Side-chain recognition between a minibinder and a response regulator

Target, a gammaproteobacterial response regulator or one domain of it: MKPLQRILHVEDDISIQEVTKLALEVVGGLEITSCDDGQAAIARAHEWQPDLVLLDVMMPGIDGPTTLAKLREQPSTQSIPVVFIPPHSRGC

Starting binder, 68 residues: DNTFRIVFPNGTIIETEADDGVDERLDELGKQAEKVIRENMSDEEADSMIRIIRVVIEFLKLLYKLLQ

Predicted complex (target, then binder):
């Protein structure tokens, strides 16, 4: 079994978390775990060892760029590619 | 700033704007990512990561349209 299939999704909107899981797990056949904020994401990435991180640029607490910097400081997660998702609250 | 961005461990950053033509722009981003991946990983690892990237690219197209 190929090990590269795990995505950590860092997103504070629960509806977007659920849509992402449906799309990536059901349609894409990948394994998805979600975190609500960047601090949780740093711990979860260490524990779970995702192959890629999907990271919202704007989150409460530490923001996306700060979360990335901390992932690069942590040896166990410093080699994981990160995809930033632009701000997506339209309707404001 | 309305961009999709991929940051690789070696510091390489590739990005594209999220505007009209997002499908084509994300396809271009994906092809740029494939090039970076092949240049920095063994063929076996690269094949696996490219599969993930392609799924993610298709998802980002869907997500952008849902959030319009």
């Amino acid at each position: 079994m190929k090990p590269l299939q795990r995505i950590l999704h860092v997103e504070d909107d629960i509806s977007i978390q659920e849509v992402t899981k449906l799309a990536l797990e059901v349609v894409g056949g990948l394994e998805i775990t979600s975190c609500d904020d960047g601090q949780a994401a740093i711990a979860r990435a260490h524990e779970w060892q995702p192959d890629l991180v999907l990271l919202d640029v704007m989150m409460p607490g530490i923001d996306g760029p700060t979360t990335l910097a901390k992932l690069r400081e942590q040896p166990s997660t410093q080699s994981i590619p990160v995809v930033f998702i632009p701000p997506h609250s339209r309707g404001c | 700033d309305n961009t999709f961005r991929i940051v690789f461990p070696n510091g390489t950053i590739i990005e594209t704007e999220a505007d009209d033509g997002v499908d084509e722009r994300l396809d271009e981003l994906g092809k740029q990512a494939e090039k970076v991946i092949r240049e920095n990983m063994s063929d076996e690892e690269a094949d696996s990561m490219i599969r993930i990237i392609r799924v993610v690219i298709e998802f980002l197209k869907l997500l952008y349209k849902l959030l319009q």

The site has two parts. The binder's first strand pairs with the target strand spanning Val82 to Phe84, while its second helix covers a largely nonpolar surface that includes target Leu4, Leu24, Leu30, Leu52 and Ile85. All structures and effects described here are computed, and none has been confirmed by experiment. Mutations are always in the binder, and each variant is compared with the current lead, initially the starting design.

1. Arg5Leu + Pro9Leu + Phe59Met. Strand residue Arg5 lies against target Phe84, loop residue Pro9 against target Ser79 and Pro81, and helix residue Phe59 against target Thr20, Ala23 and Leu24. The combination is predicted to be very harmful. Leu5 preserves the backbone hydrogen bond to Phe84, but Leu9 loses Pro81 and Met59 loses Ala23. A flexible methionine may cover this helical patch less well than a ring, although no single mutation can be blamed.

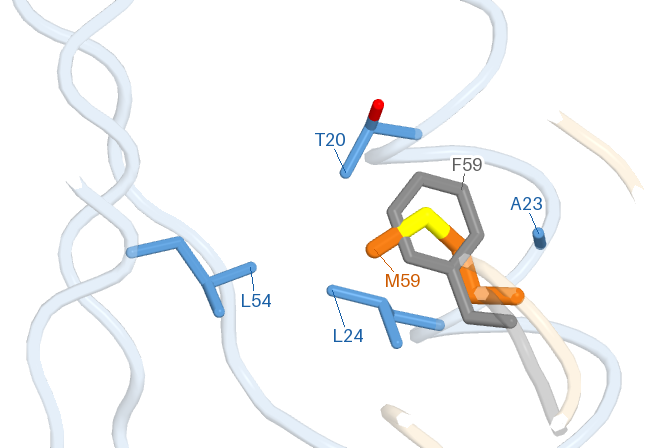
Phe59Met beside target Thr20, Ala23, Leu24 and Leu54, with the old side chain gray, the new one orange and target residues blue. Dashes in these pictures mark polar contacts in a single prediction; the description keeps to bonds found in a majority of the models.

2. Arg51Ser. In the second helix, Arg51 only grazes target Leu4, Gln5, Gly28 and Leu30. The mutation is predicted to be harmless. Ser51 and Ser48 both gain hydrogen bonds to target Gln5, without net benefit, perhaps because such bonds merely replace those to water.

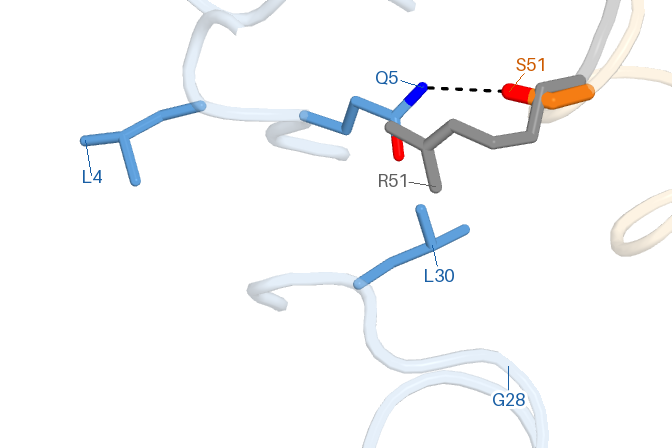
Arg51Ser with target Leu4, Gln5, Gly28 and Leu30.

3. Arg5Phe + Pro9Val + Phe59Ala. These residues meet target Phe84, the Ser79 loop and the Thr20 helix, respectively. The predicted effect is severely harmful. Val9 loses target Pro81 and Ala59 loses target Thr20. New contacts from binder Leu62, Leu63 and Leu66 to the same target helix do not compensate, possibly because removing the ring leaves a gap.

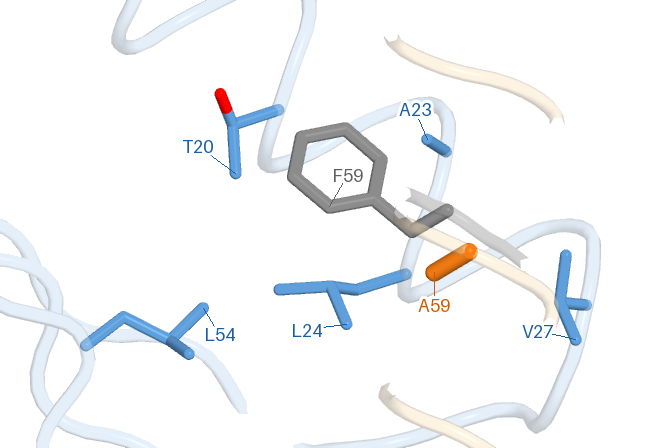
Phe59Ala with target Thr20, Ala23, Leu24, Val27 and Leu54.

4. Pro9Tyr + Ser48Gln + Ile53Val. Pro9 rests on target Ser79 and Pro81, Ser48 meets target Leu4, and Ile53 brushes target Leu52. Together the mutations are predicted to be harmful. Gln48 reaches target Met1 and Pro3 and hydrogen-bonds to the Leu4 backbone, whereas Tyr9 loses Pro81. The contacts offer no clear explanation.

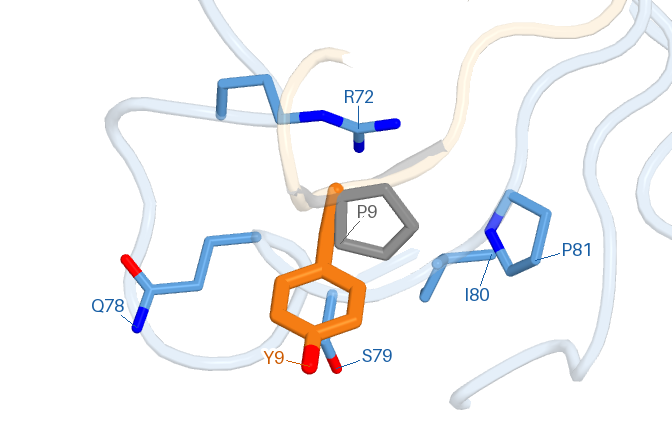
Pro9Tyr with target Arg72 and Gln78 through Pro81.

5. Ser48Ala. Ser48 sits on the helix against target Leu4. Removing its hydroxyl is predicted to be neutral. Alanine keeps the contact, suggesting that a small side chain suffices.

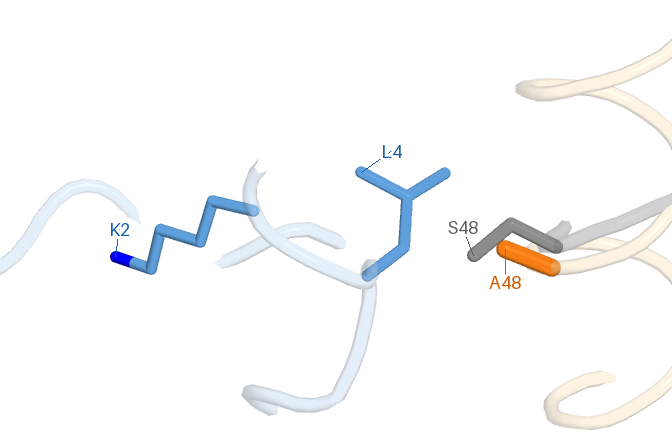
Ser48Ala with target Lys2 and Leu4.

6. Phe4Tyr + Ile52Leu + Ile53Met. Strand residue Phe4 covers target Pro86. On the helix, Ile52 meets target Leu4, Gln5, Ile7, Leu30 and Leu52, while Ile53 scarcely reaches that last residue. This variant is predicted to be helpful and becomes the current lead, carrying all three mutations forward. Tyr4 stays on Pro86, binder Leu52 gives up Leu30, and Met53 now sits firmly against target Leu52. Methionine's reach may improve the nonpolar fit, and leucine and methionine generally suit helices better than isoleucine, but the contributions cannot be separated.

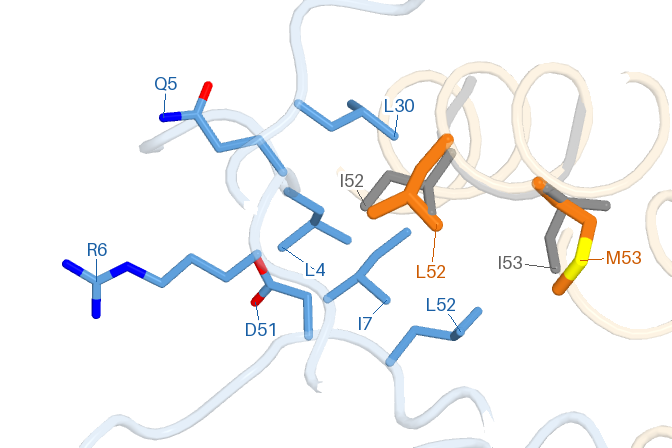
Ile52Leu and Ile53Met with target Leu4 through Ile7, Leu30, Asp51 and Leu52.

7. Ile6Trp. Ile6 projects from the paired strand onto target Val83. On its own, this mutation is predicted to be strongly harmful. Trp6 retains Val83 and adds target Leu52, so lost contact is not the evident cause. The bulky indole probably crowds a space better suited to isoleucine.

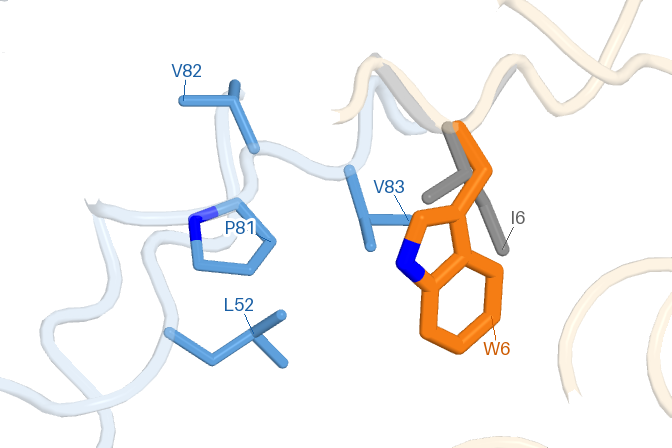
Ile6Trp with target Leu52, Pro81, Val82 and Val83.

8. Val7Ala. Val7 touches target Leu68 and Phe84, and its backbone hydrogen-bonds to target Arg72 and Val82. The truncation is predicted to be harmless. Ala7 loses Phe84 but keeps Leu68 and both bonds, suggesting that the main chain does much of the work. The current lead retains valine.

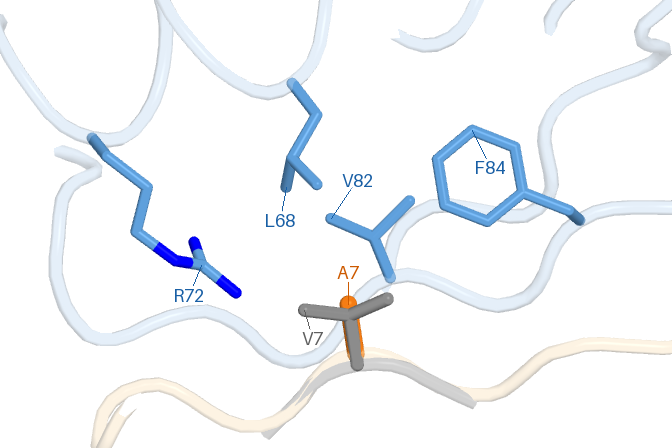
Val7Ala with target Leu68, Arg72, Val82 and Phe84.

9. Phe8Asn + Pro9Asp + Leu52Ile. Phe8 lies just within reach of target Arg72, Pro9 meets target Ser79 and Pro81, and binder Leu52 fits among target Leu4, Gln5, Ile7 and Leu52. The set is predicted to be very harmful, and the binder can no longer be placed reliably. Since the starting design accommodates Ile52, suspicion falls on the two polar replacements, which may disturb the end of the strand.

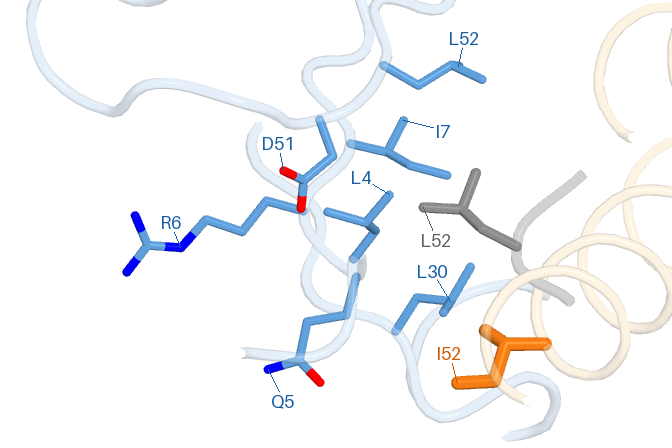
Leu52Ile, superimposed on the earlier design's pose, with target Leu4 through Ile7, Leu30, Asp51 and Leu52.

10. Leu62Met. This helix residue makes only glancing contact with target Ala23. The exchange is predicted to make no appreciable difference. Met62 skims target Val19 and Ala23, as might be expected at a peripheral position that accepts either nonpolar chain.

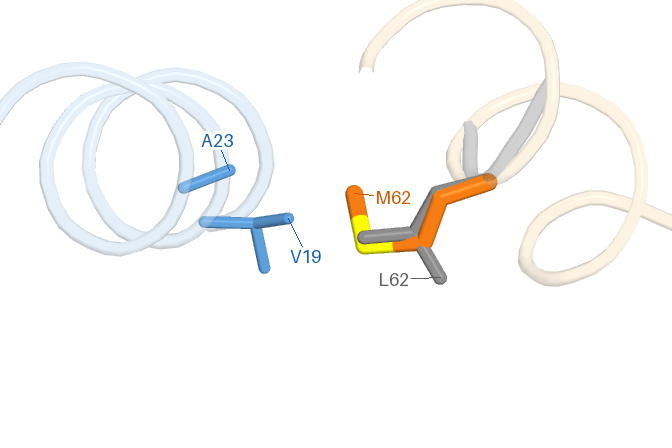
Leu62Met with target Val19 and Ala23.

11. Val7Glu + Arg51Lys + Leu63Met. Val7 touches target Leu68 and Phe84. In the current lead, Arg51 hydrogen-bonds to the target Leu4 backbone and Leu63 meets target Ile85. The prediction for this trio is harmful. Glu7 preserves valine's contacts, Lys51 has no stable partner, and Met63 shifts to target Val19. Placing a carboxylate against nonpolar groups may be costly, as may leaving Ile85.

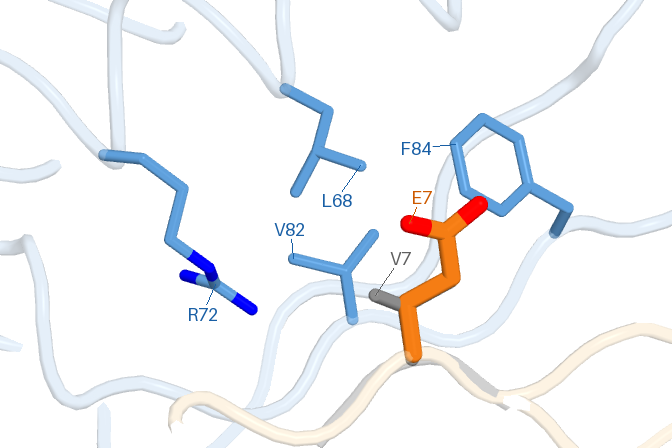
Val7Glu with target Leu68, Arg72, Val82 and Phe84.

12. Tyr4Ile + Arg5Lys + Leu66Lys. Tyr4 and Arg5 lie on target Pro86 and Phe84, and helix residue Leu66 grazes target Val19. These mutations are jointly predicted to be harmful. Both strand positions keep their partners, but Lys66 finds none, and binder Leu67 loses target Ile16. Isoleucine and lysine lack the flat groups of tyrosine and arginine, which may fit the target's rings better.

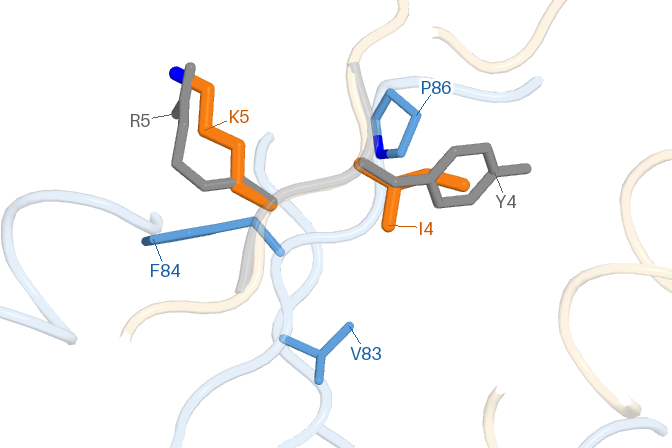
Arg5Lys and Tyr4Ile with target Val83, Phe84 and Pro86.

13. Tyr4Val + Glu44Tyr + Ser48Ile. Tyr4 covers target Pro86, Glu44 on the helix meets target Met1, and Ser48 both touches target Leu4 and hydrogen-bonds to its backbone. A markedly harmful effect is predicted. Val4 keeps Pro86, but Tyr44 loses Met1, Ile48 moves to target Gln5, and binder Met49 and Leu52 both lose Leu4. Because alanine is tolerated at position 48, added bulk is a likelier problem there than the missing hydroxyl.

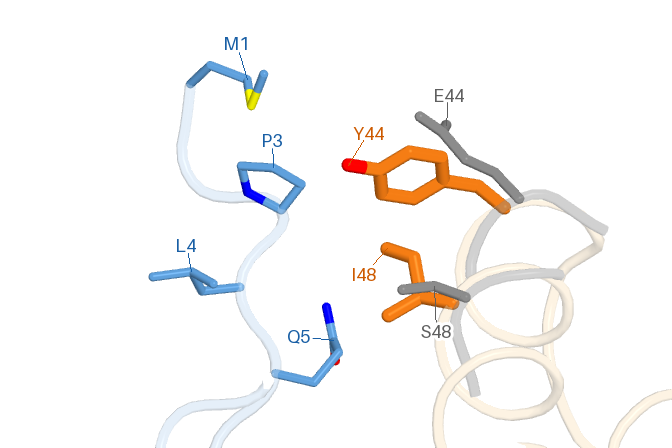
Ser48Ile and Glu44Tyr with target Met1, Pro3, Leu4 and Gln5.

14. Pro9Gly. The proline ring rests on target Ser79 and Pro81. Its removal is predicted to be harmless. Gly9 makes only faint contact with target Arg72, Gln78 and Ser79, while binder Phe8 takes up Pro81. Proline thus appears dispensable, so its loss alone is unlikely to explain the earlier setbacks.

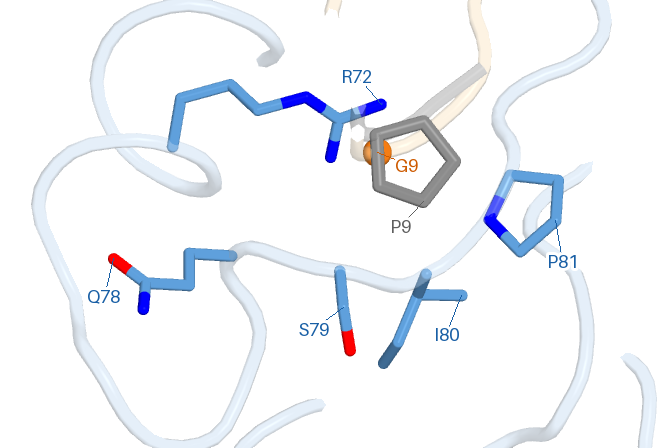
Pro9Gly with target Arg72 and Gln78 through Pro81.

15. Asp1Ser. The binder's first residue lies at the fringe of target Pro86 and Pro87. This mutation is predicted to be helpful and joins the current lead. Ser1 only grazes Pro87, so the contacts do not explain the gain, though removing a negative charge could contribute.

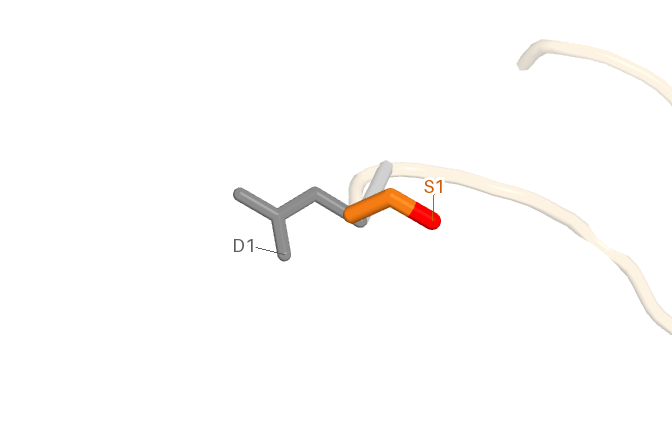
Asp1Ser, with no target residue close enough to be drawn.

16. Arg5Asp + Phe8Leu + Glu44Lys. Arg5 pairs with target Phe84, Phe8 brushes target Arg72, and Glu44 meets target Met1. The variant is predicted to be severely harmful, with no dependable bound arrangement. Aspartate is short and a poor strand former, so it may undermine the pairing, but the other two mutations could also be responsible.

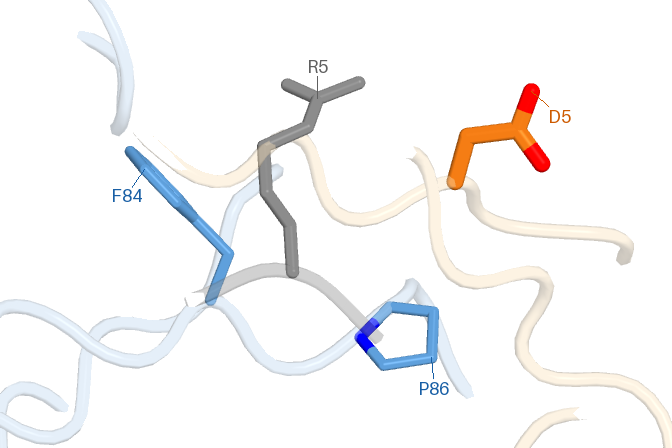
Arg5Asp, superimposed on the earlier design's pose, with target Phe84 and Pro86.

The best design overall is variant 15, which carries Asp1Ser + Phe4Tyr + Ile52Leu + Ile53Met and has a confidently modelled interface.

Its sequence is: SNTYRIVFPNGTIIETEADDGVDERLDELGKQAEKVIRENMSDEEADSMIRLMRVVIEFLKLLYKLLQ

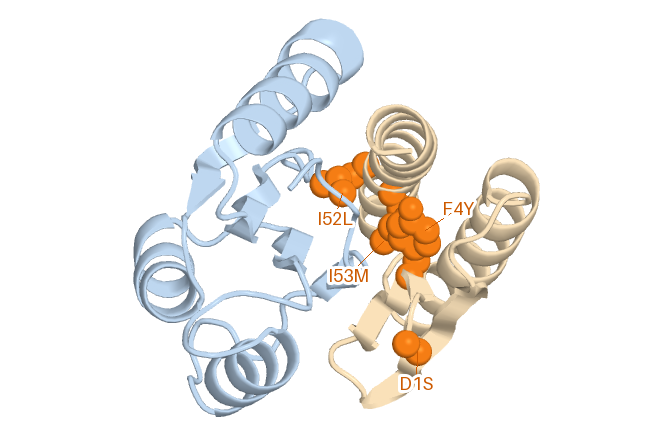
The final complex, with the target pale blue, the binder pale orange and side chains that differ from the start as orange spheres.

The predictions favor a binder strand whose backbone pairs at positions 5 and 7 with target Phe84 and Val82. Around that pairing, they favor an aromatic residue at 4 on target Pro86, arginine at 5, a moderately sized aliphatic residue at 6 on target Val83, and a small nonpolar residue at 7. Serine is preferred to aspartate at position 1.

On the helix, the favored pattern is a small residue at 48 beside target Leu4, leucine and methionine at 52 and 53 against target Leu52, phenylalanine at 59 on target Thr20, Ala23 and Leu24, and Leu60 near target Ile85. The preferences at 4, 5, 52, 53 and 59 rest on combined mutations, and position 60 is untested. Positions 9, 51 and 62 each tolerate a substitution.

The clearest thing to avoid is tryptophan at 6. More tentatively, the predictions disfavor acidic residues at 5, 7 and 9, bulk at 48, and replacement of Phe8. Extra contacts alone do not reliably improve predicted binding.